# Reading a minibinder interface, two mutations at a time

The target, an S24/S26 family peptidase from Bacteroides: MKKTFDNVVLLSEVHRLVRRGYAVTIPVRGNSMLPFLADGRDAVVLRAHESSSLRVGTLALVRTGDGRIVLHRIVRRNGRHLWLQGDGNVAQMEEADLADVLAVAVAVVRKERTYPVSGRAWRFYSWCWLHLGHWRRYVLAVYRRLAL

The starting design, a 66-residue minibinder: DLKEKAIKLFSFFLKANLPDVPDKKIKKAAKEFVEFALKNDPKAEKLFEANLKQAKKILGIDFSDQ

Predicted starting complex, target first:
């Protein structure tokens, strides 16, 4: 059995573990972070966060106002207020407060390789994605046509 | 040529994310996308230039070399 867990219960336990100083690796579930993260291909390494580490481009685990926990990219920040969006979700954005952030991604695990967020691949990918704007849907369409 | 550089960059991006797709299919899709963007969006040139500059800055890759 894959180390796939019930979303809300598992992700709350992730929060507890990262607060104690652990790095927690979870498999990617769903397609909301395509093309960067794919279900069945990728896992993410999560750690505790500091307010200064919650910059635009950061992939954060947050609790939304409806109680869901999502792993999405911070696309805008104003003080304590965050806007997040899944890379594969061009229509919808989430809002959160700093207090709603449970953890941040520090690395991606793909095919036995680990790509830290300080690494060049992550920084380039994140920069490009943040600057595509309305072109995201066309890039996703190309990706999906080739992959799915 | 900006078009050719953009095609190489997008091919690099697609191949990194889809390593099992044949290179020929990757390049065809990248070409179609870049040509569509340049034809239909006056801001596409600036976007591709910015992406190429960031690839050089962050990855150390200059797609003008082939």
């Amino acid at each position: 059995m894959k180390k796939t867990f019930d979303n809300v219960v598992l992700l709350s336990e992730v929060h507890r573990l990262v607060r104690r100083g652990y790095a927690v690796t979870i498999p990617v579930r769903g397609n909301s972070m395509l093309p960067f993260l794919a279900d069945g291909r990728d896992a993410v390494v999560l750690r505790a966060h500091e307010s200064s580490s919650l910059r635009v481009g950061t992939l954060a685990l947050v609790r939304t106002g409806d109680g869901r926990i999502v792993l999405h990219r911070i696309v805008r920040r104003n003080g304590r207020h965050l806007w997040l969006q899944g890379d594969g979700n061009v229509a919808q954005m989430e809002e959160a407060d700093l207090a709603d952030v449970l953890a941040v991604a520090v690395a991606v695990v793909r095919k036995e390789r680990t790509y830290p967020v300080s690494g060049r691949a992550w920084r380039f990918y994140s920069w490009c994605w943040l600057h595509l704007g309305h072109w995201r849907r066309y890039v996703l369409a190309v990706y999906r046509r080739l992959a799915l | 040529d900006l078009k050719e550089k953009a095609i190489k960059l997008f091919s690099f991006f697609l191949k990194a994310n889809l390593p099992d797709v044949p290179d020929k299919k990757i390049k065809k899709a990248a070409k179609e996308f870049v040509e569509f963007a340049l034809k239909n969006d006056p801001k596409a040139e600036k976007l591709f230039e910015a992406n190429l500059k960031q690839a050089k800055k962050i990855l150390g890759i200059d797609f003008s070399d082939q």

The binder's three helices lie against a mostly helical, hydrophobic stretch of the target that includes Phe124, Trp127, Trp135, Val142 and Leu146. All structures and binding outcomes here are computed, not measured. Each mutant changes the binder and is compared with the baseline, the best design so far.

## A29Y/Q54V

Problem: Imagine the baseline with A29Y/Q54V. How would its affinity compare?

Solution: Predicted affinity is lower. In the baseline, binder Ala29 touches target Leu146, while Gln54 rests on target Phe124 and Trp127. Tyrosine may crowd the first spot, and valine is a poor helix former, but the mutant's placement is too uncertain to tell.

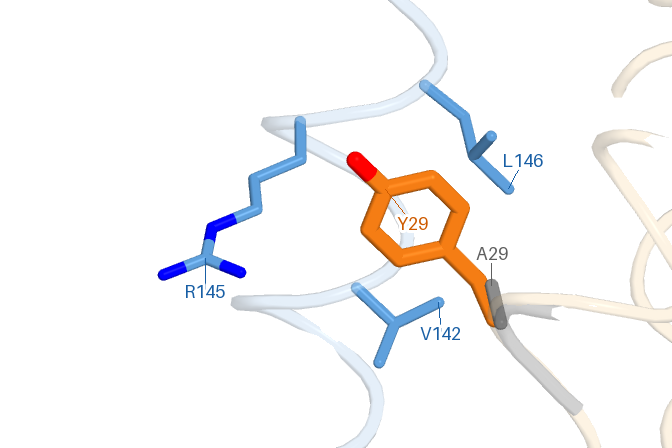
A29Y near target Val142, Arg145 and Leu146, with the old side chain gray, the new one orange and target residues blue. Here and below, any dashes link polar atoms that lie close in one sampled model; the discussion ignores those that don't recur across predictions.

## F10I/L14F

Problem: Is F10I/L14F worse at binding than the baseline?

Solution: Yes, it is predicted to be worse. The binder's Phe10 and Leu14 meet at target Val142, also reaching Val139 and Leu146 respectively. The mutant has no reliable docking, so matching hydrophobicity without matching shape may not suffice.

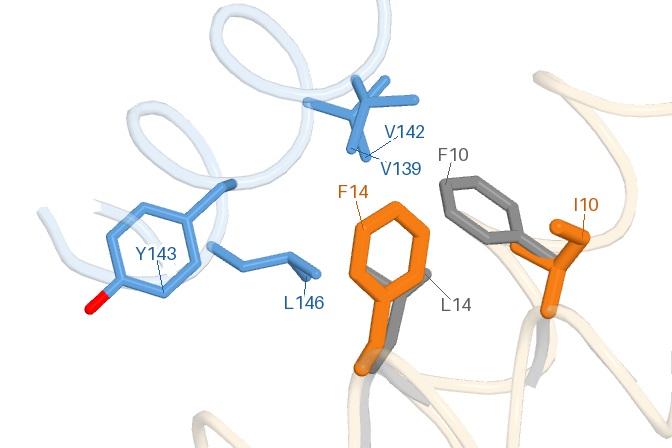
F10I/L14F near target Val139, Val142, Tyr143 and Leu146.

## I26A/I58M

Problem: Does I26A/I58M improve binding, or is it a liability?

Solution: It is a predicted liability. Binder Ile26 only grazes target Leu146, while Ile58 lies against target Arg120, Arg123 and Phe124. The mutant cannot be placed with confidence, leaving the cause open.

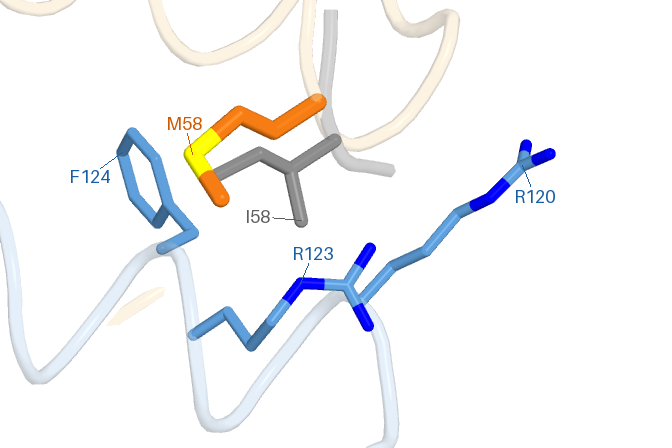
I58M near target Arg120, Arg123 and Phe124.

## L14T/L18Y

Problem: What is the impact of L14T/L18Y on binding strength?

Solution: Predicted strength decreases. These binder leucines cover the target's Val142, Tyr143, Leu146 and Ala147. Hydroxyl groups may suit that oily patch poorly, though no dependable model of the complex emerges.

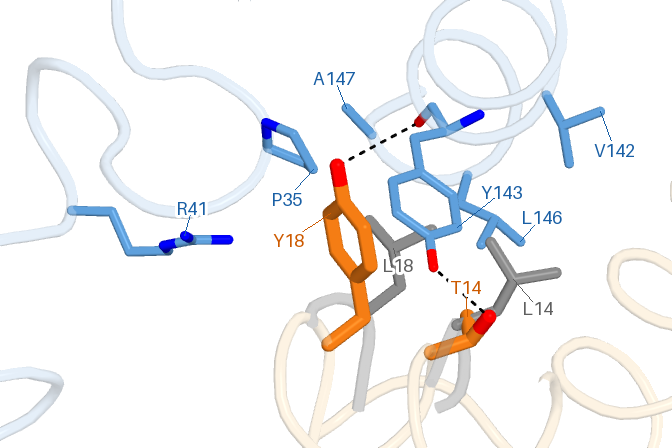
L14T/L18Y near target Val142, Tyr143, Leu146 and Ala147.

## N51F/I58M

Problem: I need a binder at least as good as the baseline. Does N51F/I58M clear that bar?

Solution: Yes, it is predicted to surpass it by far, and it becomes the baseline. Binder Asn51 only brushes the target, whereas Phe51 settles against its Trp127, Cys128, His131 and Leu132. Met58 keeps target Arg123 and Phe124, and binder Phe13 gains target Phe36. Covering a hydrophobic patch with a ring is a plausible explanation, although neither mutation is tested alone.

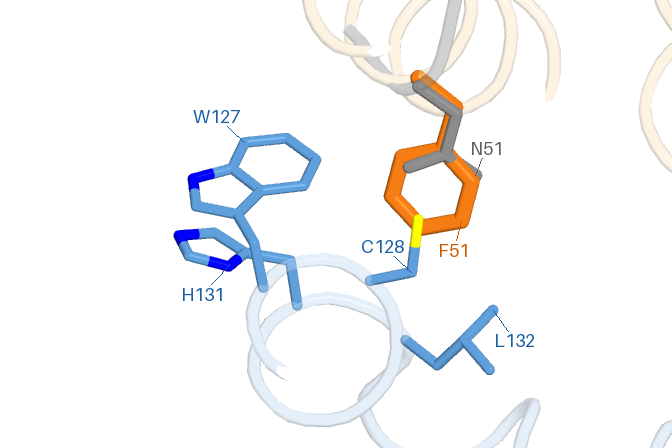
N51F near target Trp127, Cys128, His131 and Leu132.

## N17E/F51W

Problem: If the baseline carried N17E/F51W, how would its affinity compare?

Solution: Predicted affinity is far lower. Binder Glu17 trades a backbone hydrogen bond with target Arg41 for salt bridges to Arg41 and Arg110. However, Trp51 misses target His131, and the binder's Leu9, Phe10 and Phe13 all lose contacts. The new charge pairs apparently cannot repay the disturbed packing.

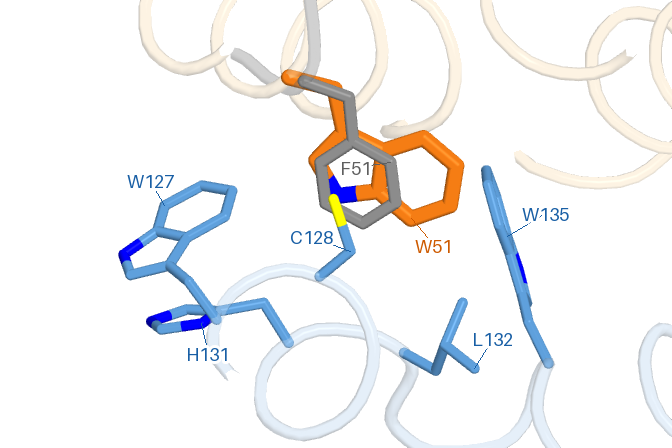
F51W near target Trp127, Cys128, His131 and Leu132.

## A37P/Q54R

Problem: Does A37P/Q54R bind worse than the baseline?

Solution: Yes, the prediction is worse. Both positions keep their partners, but binder Phe33 leaves target Trp135, and binder Asp41 loses its hydrogen bond to target His134. Proline lacks the backbone NH that a helix needs, so it may distort helix 2.

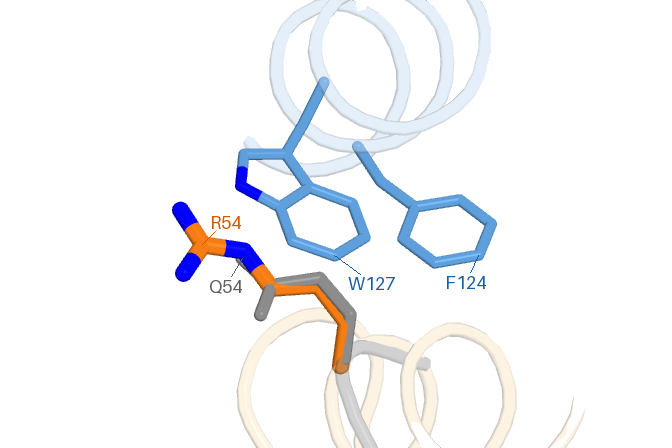
Q54R near target Phe124 and Trp127.

## N17Q/Q54Y

Problem: Is N17Q/Q54Y a help or a liability?

Solution: Neither: it is predicted to be about neutral, and the baseline stays. Binder Gln17 keeps the backbone bond to target Arg41 and adds packing against Phe36 and Tyr143. Tyr54 retains the glutamine's partners. Lost contacts with target Val142 and His134 may offset the gains.

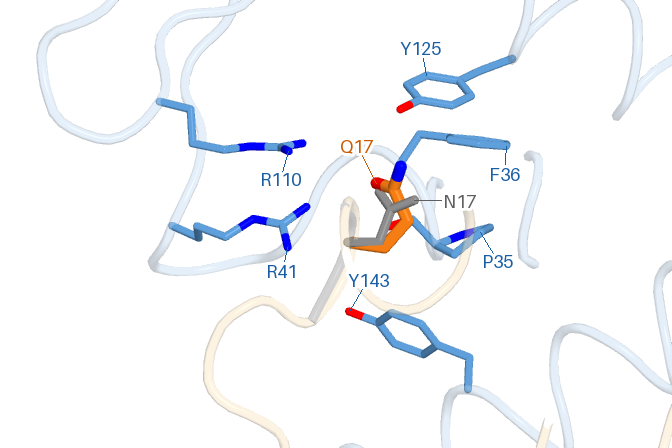
N17Q near target Phe36, Arg41, Arg110 and Tyr143.

## L9I/E32W

Problem: How does L9I/E32W affect binding strength?

Solution: Predicted strength drops sharply. Binder Ile9 loses the leucine's hold on target Phe124, perhaps because it branches closer to the backbone. Trp32 reaches target Val142 but gives up the glutamate's salt bridge with Arg145. Either loss could matter.

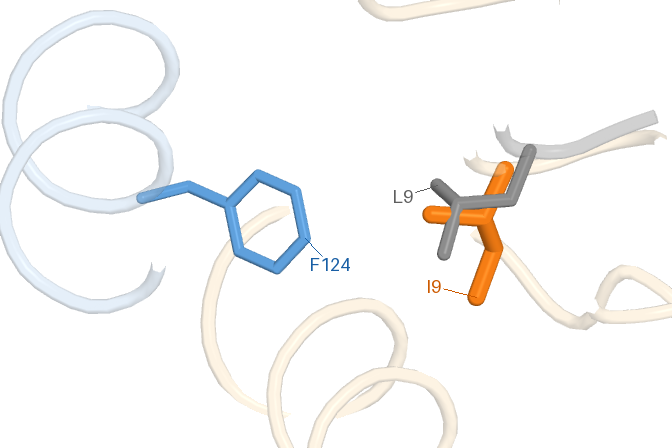
L9I near target Phe124.

## L47E/M58S

Problem: Is L47E/M58S at least as good as the baseline?

Solution: No, it is predicted to fall far short, with no trustworthy bound arrangement. Binder Leu47 skims target His131, Leu132 and Trp135, where a charge would probably be costly. Serine is likely too short to replace Met58 against target Arg123 and Phe124.

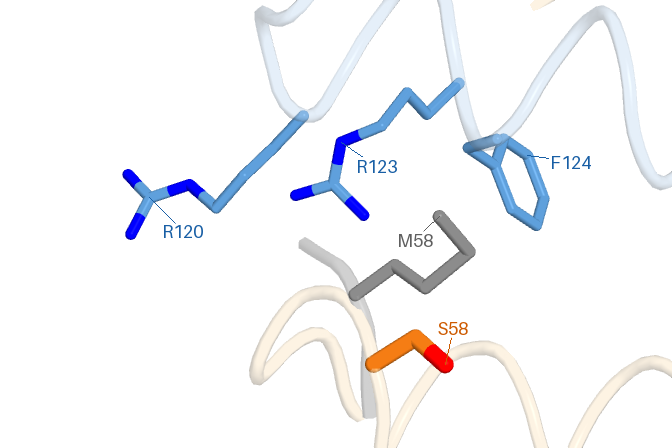
M58S laid onto the baseline's pose, near target Arg120, Arg123 and Phe124.

## F51Y/Q54N

Problem: Picture a mutant differing only by F51Y/Q54N. Where would its affinity stand?

Solution: Predicted affinity is lower. Binder Tyr51 adds a hydrogen bond to the backbone of target Cys128 but, like Trp51, loses His131. Asn54 keeps its partners, while binder Phe13 leaves target Pro35. The patch around position 51 may fit a plain phenyl ring best.

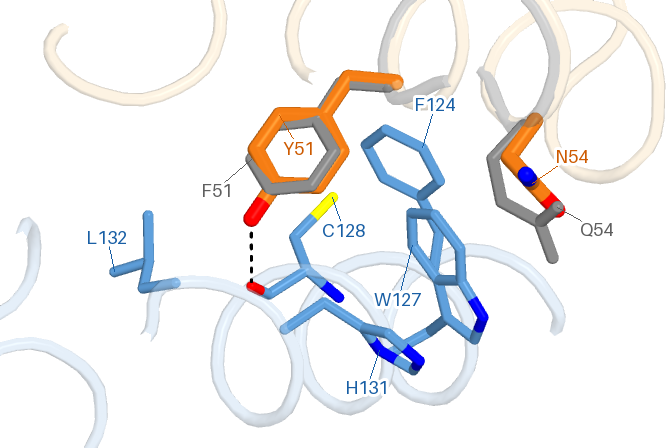
F51Y/Q54N near target Phe124, Trp127, Cys128, His131 and Leu132.

## N17E/Q54W

Problem: Is N17E/Q54W a worse binder than the baseline?

Solution: Yes, it is predicted to be far worse, and its position on the target is unresolved. Binder Asn17, beside target Arg41, becomes charged, and a bulky ring replaces Gln54 at target Phe124 and Trp127. Both Glu17 mutants fare badly, which casts suspicion on that charge without isolating it.

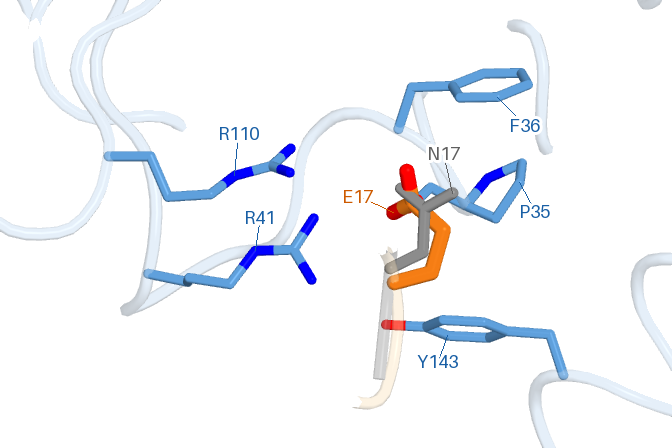
N17E laid onto the baseline's pose, near target Arg41, Arg110 and Tyr143.

## E32Y/D41N

Problem: Does E32Y/D41N help binding or hurt it?

Solution: It is predicted to hurt. Binder Tyr32 forfeits the salt bridge to target Arg145 and finds no lasting replacement. Asn41 still touches target Trp135 but loses the aspartate's hydrogen bonds to it and His134. Both carboxylates appear useful.

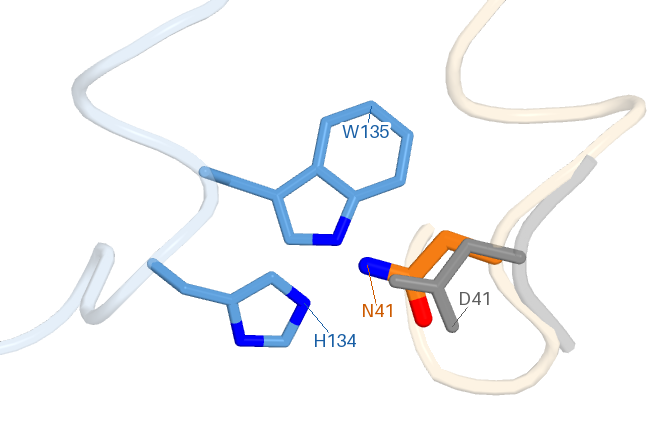
D41N near target His134 and Trp135.

## D20N/Q54L

Problem: What does D20N/Q54L do to binding strength?

Solution: Predicted strength decreases. Binder Asn20 loses a faint contact with target Lys111, Leu54 keeps target Phe124 and Trp127, and binder Phe13 slips off target Phe36. These small shifts offer no clear explanation.

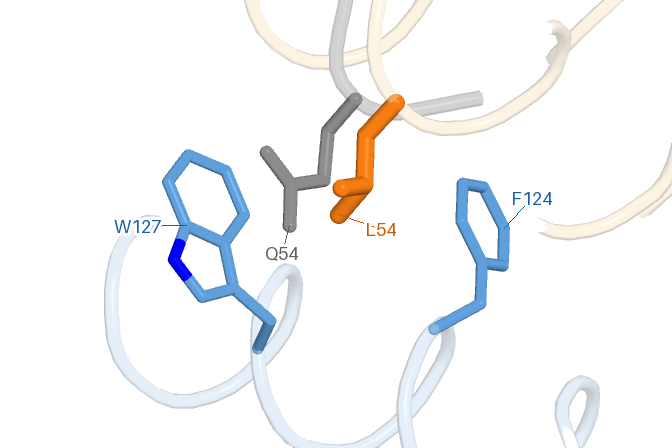
Q54L near target Phe124 and Trp127.

## A29G/A44M

Problem: Does A29G/A44M meet the bar set by the baseline?

Solution: Yes, it is predicted to surpass it, and it becomes the baseline. Binder Met44 reaches target Trp135, which the alanine does not steadily touch. Gly29 gives up target Leu146 and only grazes Val142.

Helix 1 also changes partners. Binder Phe10 moves from target Val139 and Val142 to Leu132, Leu14 moves from Val142 to Tyr143, and Leu9 gains a backbone hydrogen bond with target Tyr125. The benefit could come from the methionine, this resettling or both.

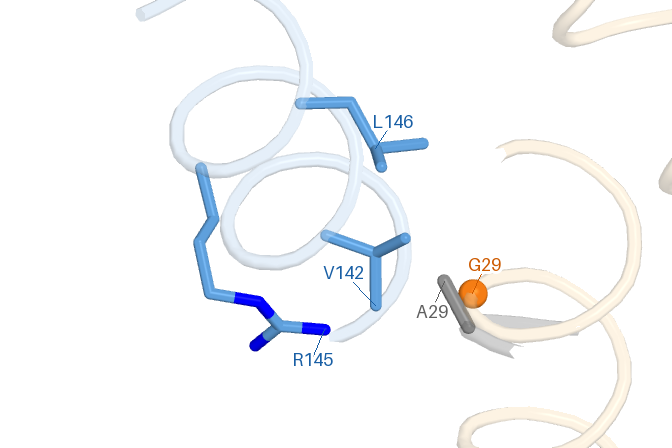
A29G near target Val142, Arg145 and Leu146.

## F33S/D41E

Problem: Suppose the baseline carries F33S/D41E. How does its affinity compare?

Solution: Predicted affinity is far lower. Binder Phe33 spans target Trp135, Tyr138 and Val139, while serine merely brushes Val142, probably leaving a gap. Glu41 loses the hydrogen bond to target Trp135, and helix 1 gives up its newly gained contacts.

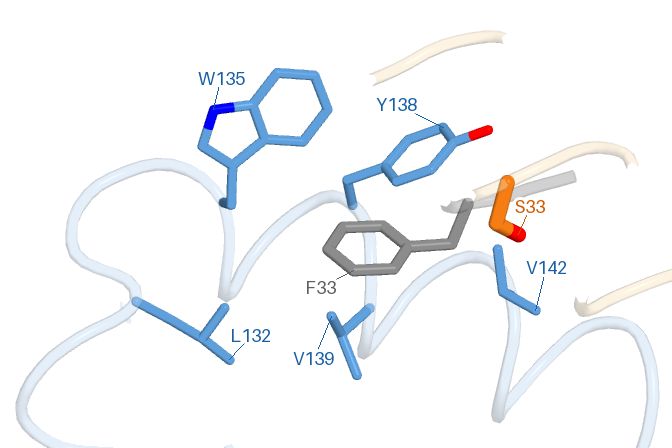
F33S near target Trp135, Tyr138, Val139 and Val142.

## F13V/L59E

Problem: Is F13V/L59E worse at binding than the baseline?

Solution: Yes, it is computed to be worse. Binder Phe13 touches target Pro35, Phe36, Tyr125 and Trp129, but valine reaches only Tyr125. Glu59 trades the leucine's packing on target Arg120, Ala121 and Phe124 for a backbone hydrogen bond with Arg120. Reduced hydrophobic coverage is the likely cost.

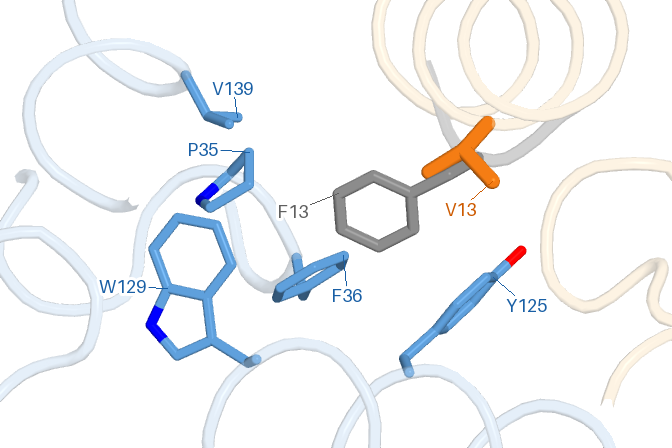
F13V near target Pro35, Phe36, Tyr125 and Trp129.

## L9A/L47I

Problem: Is L9A/L47I an improvement or a liability?

Solution: It is a large predicted liability. Binder Ala9 loses hold of target Phe124 and Tyr125. Ile47 drops target Leu132 and scarcely reaches His131. As with Ile9, the result suggests that leucine's reach and shape matter.

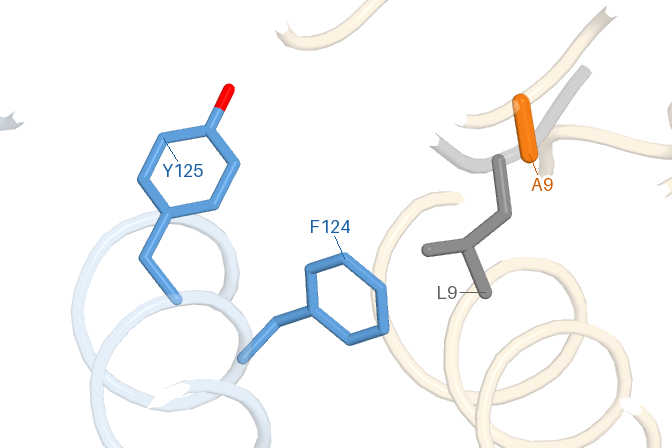
L9A near target Phe124 and Tyr125.

## D41E/M58F

Problem: What effect does D41E/M58F have on binding strength?

Solution: Predicted strength decreases. Binder Phe58 adds target Arg120 to the methionine's partners, but neighboring Leu59 loses it. Glu41 again misses the hydrogen bond to target Trp135, perhaps because its longer chain misplaces the carboxylate. The binder's Leu9 and Phe10 also lose interactions.

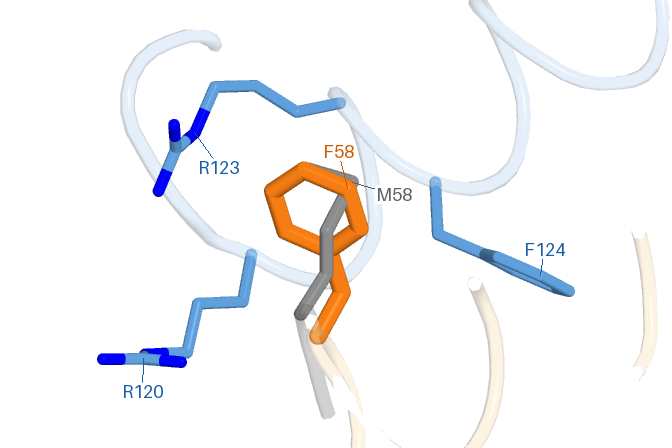
M58F near target Arg120, Arg123 and Phe124.

## What this target wants from a binder

The best design carries A29G/A44M/N51F/I58M. It has a confidently modeled interface and is predicted to bind far better than the start.

Its sequence: DLKEKAIKLFSFFLKANLPDVPDKKIKKGAKEFVEFALKNDPKMEKLFEAFLKQAKKMLGIDFSDQ

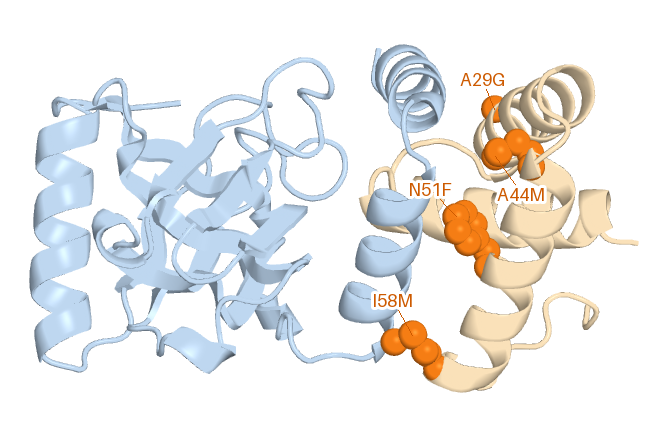
The final complex, with the target pale blue, the binder pale orange and side chains that differ from the start as orange spheres.

The predictions favor broad, well-fitted hydrophobic coverage. On the binder, that means phenylalanine at 51 for the target's Trp127–Leu132 patch, at 13 for its Pro35, Phe36, Tyr125 and Trp129, and at 33 for its Trp135 and Tyr138. They favor binder leucines at 9 and 59 beside target Phe124, at 47 beside Leu132, and at 14 and 18 beside Tyr143. Flexible methionines at 44 and 58 meet target Trp135 and Phe124 respectively, and position 29 appears to prefer a small residue.

Among the binder's polar residues, the predictions favor Glu32 for target Arg145, Asp41 for target Trp135, and a neutral amide at 17 near target Arg41. No mutant that replaces binder Gln54 comes out ahead.

They weigh against shrinking or charging the hydrophobic anchors, enlarging the ring at 51, placing glutamate at 17 and putting proline in helix 2. Because the mutations come in pairs, these preferences remain inferences, but in these models a new salt bridge or hydrogen bond does not appear to make up for lost packing.